# A nanobody against a putative peptidase from Nitrospirales

The surface this nanobody covered, on a putative peptidase from Nitrospirales, ran from a tryptophan-bearing strand and its proline-rich loops across to a helix near the end of the chain. The structures and binding outcomes that follow all came from computation, and none was measured.

The target sequence: MWFSSADGTKLFGWYAEARADAAVLLWCHGNAGSVIHRLENLRELYRLGLSIFIFDYRGYGRSQGKPSEDGLYHDAIGAYDYLTRVRQIRPERLVVFGRSLGTAVATDLVSRKPAAGLILESAFPSIAAVAQYHYGGLPVHWLLGAEFKLIDRLPRLSLPTLMIHGDRDDIIPIEFGRQVFDAAKPPKWWYGIAGADHNTTYQVGGSAYFRRFADFIRGASSA

The starting nanobody: QVQLVESGGGPVEAGGSLRLSCAASGRTSSIANMAWFRQAPGKEREFLSVLRWSTNMTSIADSVKGRFTMSRDPAKITVYLQMNGLKPEDTAVYYCAAGSNTRLRRLLRPSGYDDWGQGTQVTVSS

Numbering ran sequentially along each chain, without an antibody scheme. Every residue named here above 126 belonged to the target, and the rest to the binder.

## The strand and the helix

We began with leucine in place of Arg52, in the binder's CDR2 loop, and methionine in place of Leu104, in CDR3. Arg52 had rested on the target's Trp189 and formed a salt bridge with Asp215. Leu104 had sat in a pocket of Pro160, Trp189, Phe216, Gly219 and Ala220. The calculation disfavored this mutant. Methionine kept the pocket contacts, but the salt bridge vanished, along with Thr55's backbone hydrogen bond to Arg212. Losing the charge pair was the likelier cause.

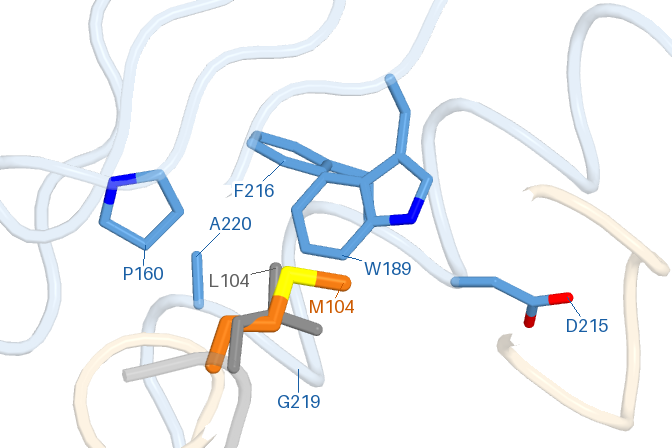
Methionine (orange) in place of Leu104 (gray), with target residues including Pro160, Trp189 and Phe216 in blue. In every panel, a dashed line is a polar contact in that particular model; a bond that most other predictions lack is treated as absent in the text.

The next mutant had valine in place of Thr55, which lay against the helix at Arg212 and Asp215, and lysine in place of Arg109, a CDR3 residue with no lasting target contact. It was superior by the score and became the running best. Valine kept threonine's contacts and lysine found no steady partner, while Leu107 slipped off Trp189. A small nonpolar group may have suited the carbon stretch of Arg212, though neither mutation was tested alone.

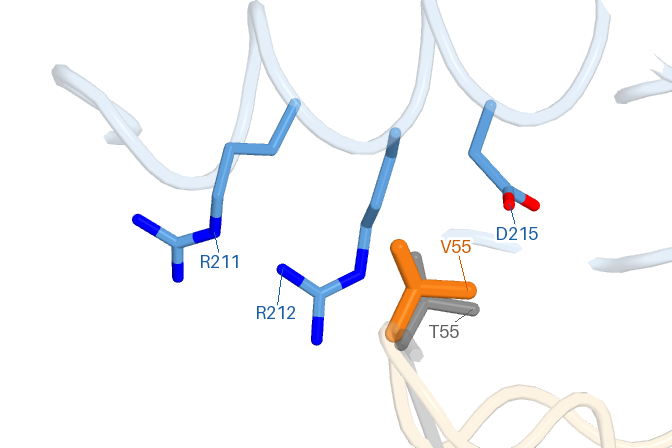
Valine in place of Thr55, beside the target's Arg211, Arg212 and Asp215.

Then came glutamine in place of Ser59, a CDR2 residue that touched Trp189 and hydrogen-bonded to the backbone of Lys188. This was predicted to be very damaging. No reliable bound arrangement emerged, perhaps because only a short side chain fitted so near the strand.

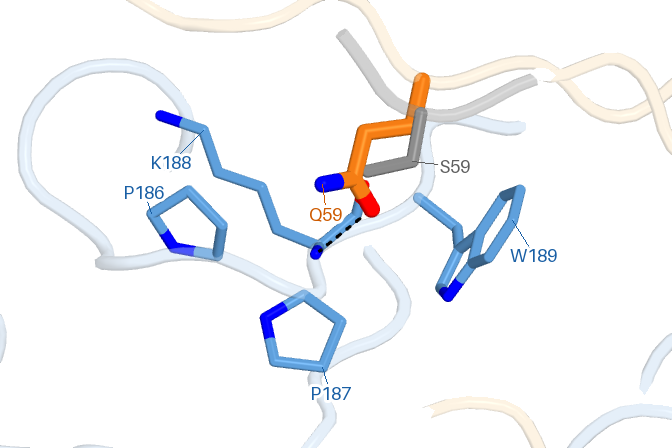
Glutamine in place of Ser59, near the target's Lys188 and Trp189.

Still in CDR2, we had arginine in place of Ser54 and valine in place of Met57. The serine had hydrogen-bonded to Asp215, and the methionine had spanned Trp189, Tyr191 and Arg212. The pair was strongly disfavored by the calculation, and the binder's position became uncertain. Arginine may have crowded the helix, or valine may have lacked methionine's reach.

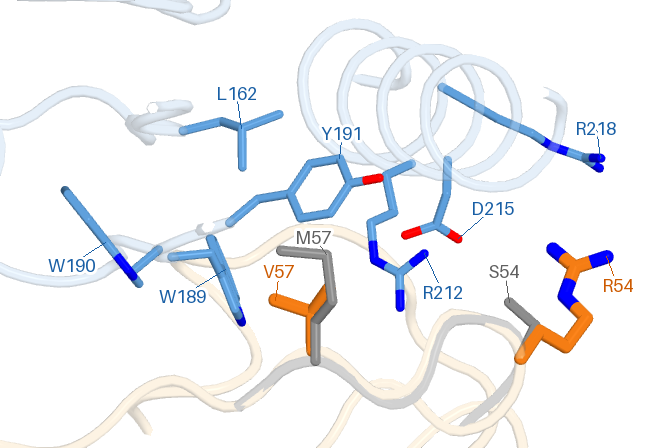
Valine in place of Met57 and arginine in place of Ser54, overlaid on the earlier pose near the target's Trp189, Tyr191, Arg212 and Asp215.

What about isoleucine in place of Val55, against Arg212 and Asp215, with glutamate in place of Thr58, which only grazed Lys188 and Trp189? The modelled interaction got weaker. Isoleucine kept valine's contacts, glutamate merely brushed the strand, and Leu107 returned to Trp189, but Ser54 lost its bond to Asp215. Extra bulk at position 55 may have displaced its neighbor.

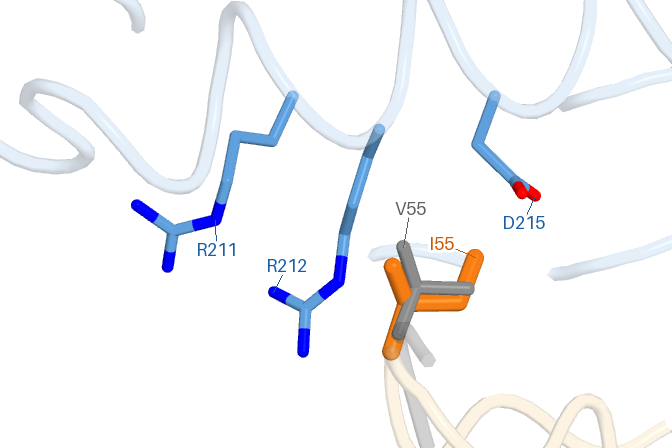
Isoleucine in place of Val55, beside the target's Arg212 and Asp215.

Another mutant carried proline in place of Arg52, the partner of Trp189 and Asp215, and isoleucine in place of Leu108, which leaned from CDR3 onto Pro186 and Pro187. It was far inferior by the score. Isoleucine held both target prolines, Pro52 still touched Trp189, and Val55 and Met57 gained interactions with that tryptophan. However, the salt bridge, Ser54's hydrogen bond and Val55's packing against the helix all disappeared, suggesting that CDR2 had lost its grip on that side.

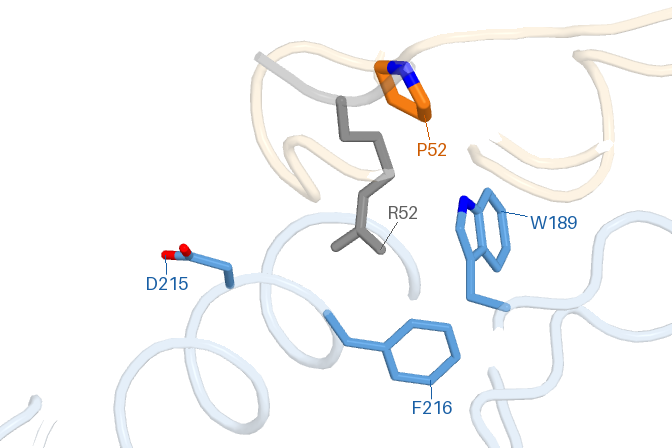
Proline in place of Arg52, near the target's Trp189, Asp215 and Phe216.

## The pocket and the target's tail

Back in the pocket between Pro160, Trp189 and Phe216, the mutation was isoleucine in place of Leu104. The calculation favored it, and it joined Val55 and Lys109 in the running best. Isoleucine kept the same neighbors and the backbone hydrogen bond with Gly219. Elsewhere, Met57 gained a backbone hydrogen bond to Trp189, Leu107 settled on that ring and Arg103 met Ser222, while Arg105 left Pro160. The different branching may have helped the surrounding loops seat themselves.

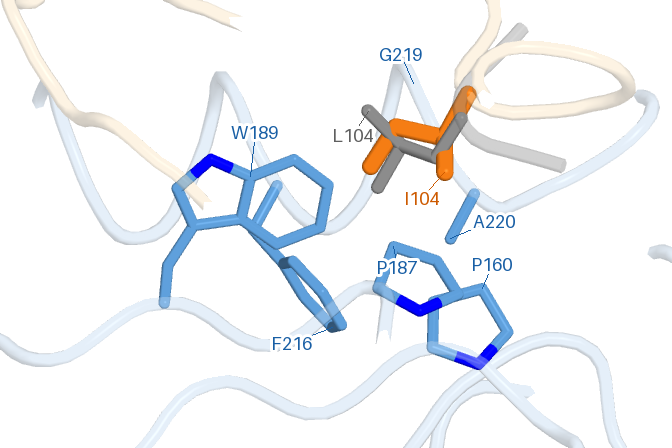
Isoleucine in place of Leu104, among the target's Pro160, Trp189, Phe216 and Ala220.

Next came valine in place of Ile104 in that pocket, with proline in place of Val50, a CDR2 residue that skimmed Trp189. Together they were expected to hurt badly, and no dependable complex was predicted. Valine may have underfilled the pocket, or proline, which lacks a backbone amide hydrogen, may have distorted the base of CDR2.

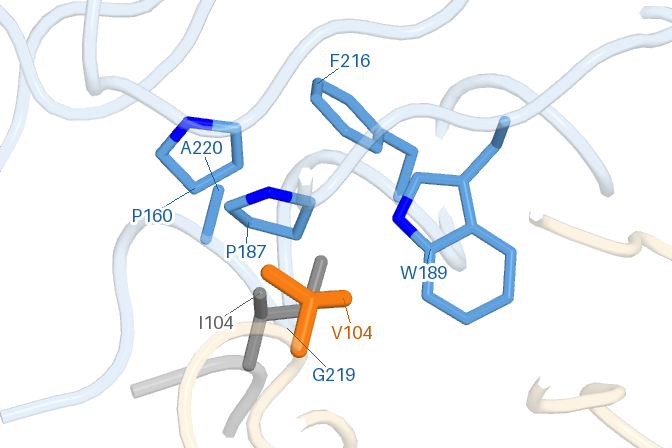
Valine in place of Ile104, among the target's Pro160, Trp189 and Phe216.

We then saw tyrosine in place of Arg52, at Trp189 and Asp215, and lysine in place of Arg103. That CDR3 arginine had touched Ser222 and hydrogen-bonded to the backbone of Ala223, in the target's tail. The modelled interaction got much weaker, leaving no trustworthy contacts to inspect. Tyrosine could not have replaced the salt bridge, although lysine may also have contributed.

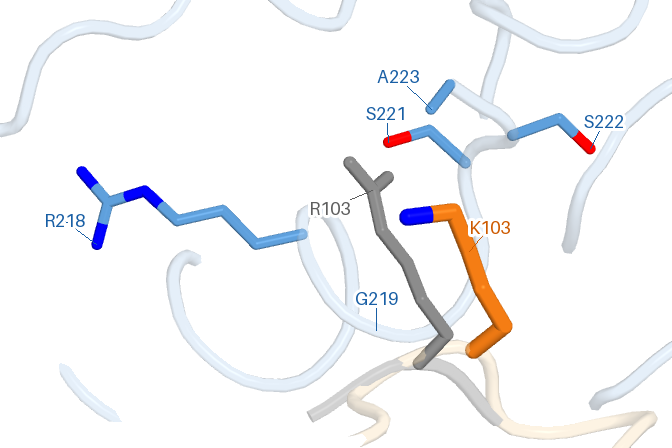
Lysine in place of Arg103, by the target's Ser221, Ser222 and Ala223.

Proline in place of Val50, at the edge of Trp189, also appeared with isoleucine in place of Arg103, at the tail. The calculation heavily disfavored this mutant and could not place it with confidence. Proline was a plausible culprit again, but isoleucine also had no side-chain hydrogen bond to offer.

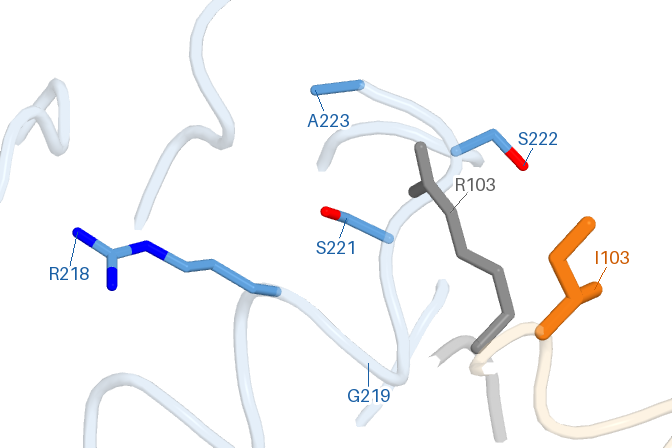
Isoleucine in place of Arg103, overlaid on the earlier pose by the target's Ser222 and Ala223.

The following mutant put tryptophan in place of Ser59, against Lys188 and Trp189, and glutamine in place of Arg103, against Ser222 and Ala223. The prediction was severe damage, with no settled binding geometry. Since glutamine alone at position 59 had fared so poorly, crowding by the larger tryptophan seemed likely, leaving the effect at 103 unresolved.

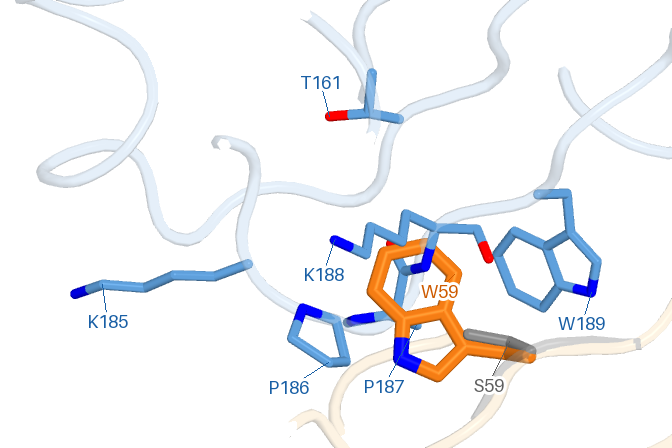
Tryptophan in place of Ser59, overlaid on the earlier pose near the target's Pro187, Lys188 and Trp189.

Then came phenylalanine in place of Ile104, in the pocket, and aspartate in place of Ser29, a CDR1 residue without a steady target partner. This was predicted to be advantageous, and both mutations entered the running best. Phenylalanine kept the pocket contacts and the Gly219 bond, while aspartate made no lasting contact. Val50 now pressed on Trp189 and Thr102 on Arg218, although Met57's backbone bond to Trp189 and framework Asp62's salt bridge with Lys188 were lost. The ring plausibly filled the hydrophobic pocket more fully, but its effect was not isolated.

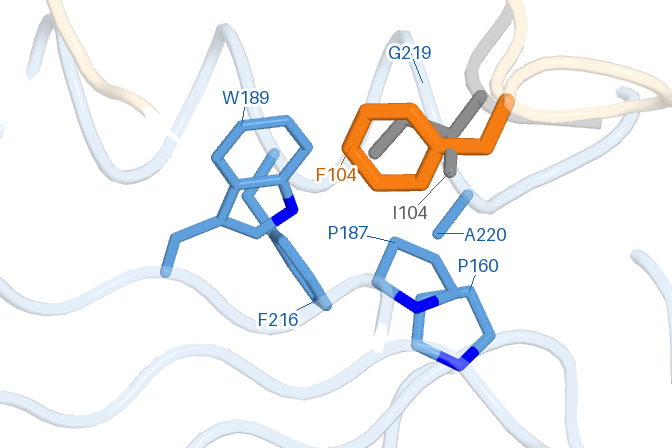
Phenylalanine in place of Ile104, among the target's Pro160, Trp189, Phe216 and Gly219.

## Around Trp189 and Asp215

The next mutant had phenylalanine in place of both Arg103 and Leu107. The arginine had by now bonded to the backbone of Ser221 while touching Ser222, and the leucine had rested on Trp189. By the score, the result was far inferior. Its placement was too uncertain to show whether lost hydrogen bonding or added bulk mattered more.

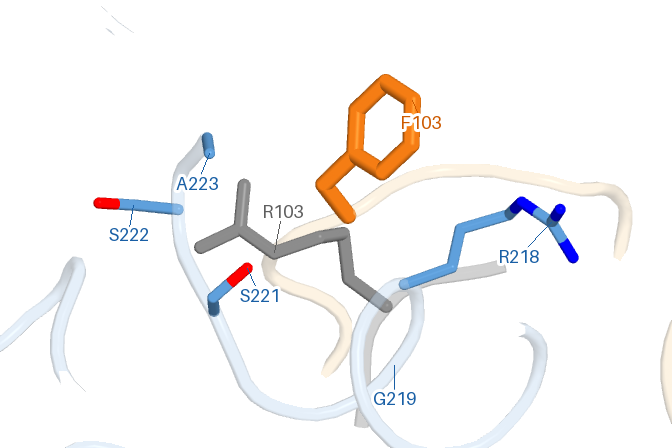
Phenylalanine in place of Arg103, overlaid on the earlier pose by the target's Ser221 and Ser222.

And aspartate in place of Leu107, on Trp189, by itself? That was expected to hurt greatly, and no convincing complex emerged. Holding a negative charge against a largely nonpolar ring, away from water, was probably costly.

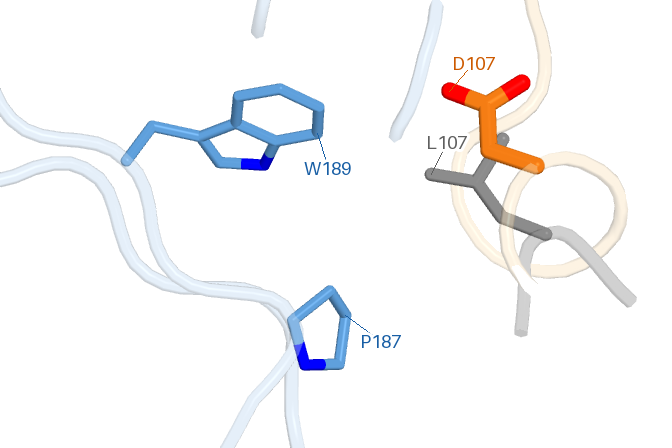
Aspartate in place of Leu107, near the target's Pro187 and Trp189.

Over at the helix, we had tyrosine in place of Val55, which lay against Arg212 and Asp215. The modelled interaction became far weaker. Tyrosine touched the same residues, but Ser54 lost its bond to Asp215, Met57 left Tyr191 and Asp62 left Pro186. As with isoleucine here, a larger side chain seemed to push its neighbors out of position.

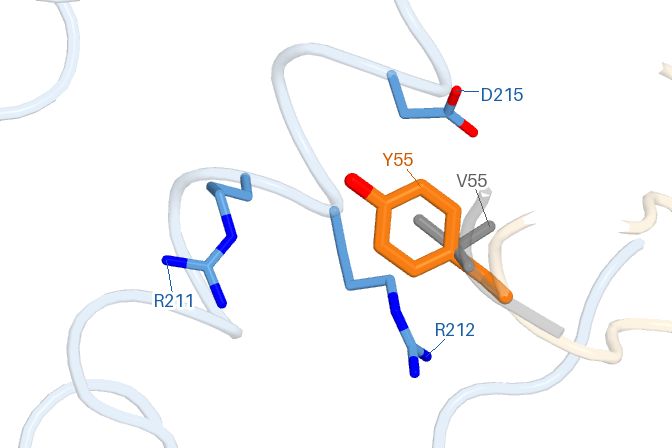
Tyrosine in place of Val55, beside the target's Arg211, Arg212 and Asp215.

## The whole interface

The overall best design carried aspartate in place of Ser29, valine in place of Thr55, phenylalanine in place of Leu104 and lysine in place of Arg109. It was far superior to the start by the score, and its interface was predicted with confidence.

Its sequence: QVQLVESGGGPVEAGGSLRLSCAASGRTDSIANMAWFRQAPGKEREFLSVLRWSVNMTSIADSVKGRFTMSRDPAKITVYLQMNGLKPEDTAVYYCAAGSNTRFRRLLKPSGYDDWGQGTQVTVSS

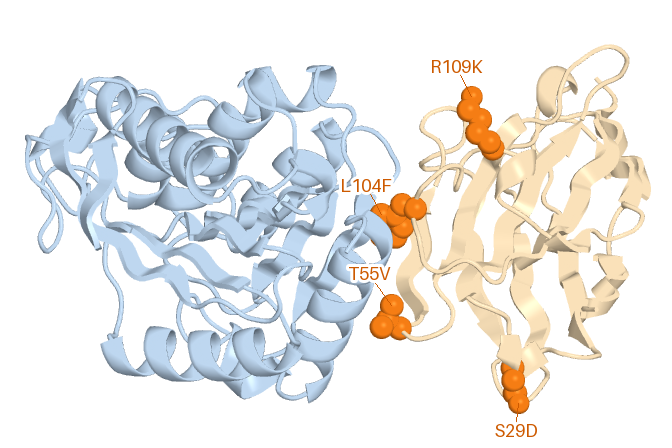
The final complex, with the target pale blue, the binder pale orange and the side chains that differ from the start as orange spheres.

So what did this target want? The predictions favored hydrophobic cover around its Trp189, supplied by the binder's Val50, Met57 and Leu107 and a sizeable nonpolar residue at 104, phenylalanine in the best design. Leu108 covered the neighboring prolines. Along the helix, they favored arginine at 52 and serine at 54 to engage Asp215, with a compact residue such as valine at 55. At the strand, they favored a small hydrogen-bonding serine at 59.

The clearest things to avoid, by prediction, were bulk at 55 or 59 and a negative charge at 107. Proline at 50 and replacements of Arg52 or Arg103 were also disfavored whenever they appeared, though always alongside another mutation, so those cautions were less certain.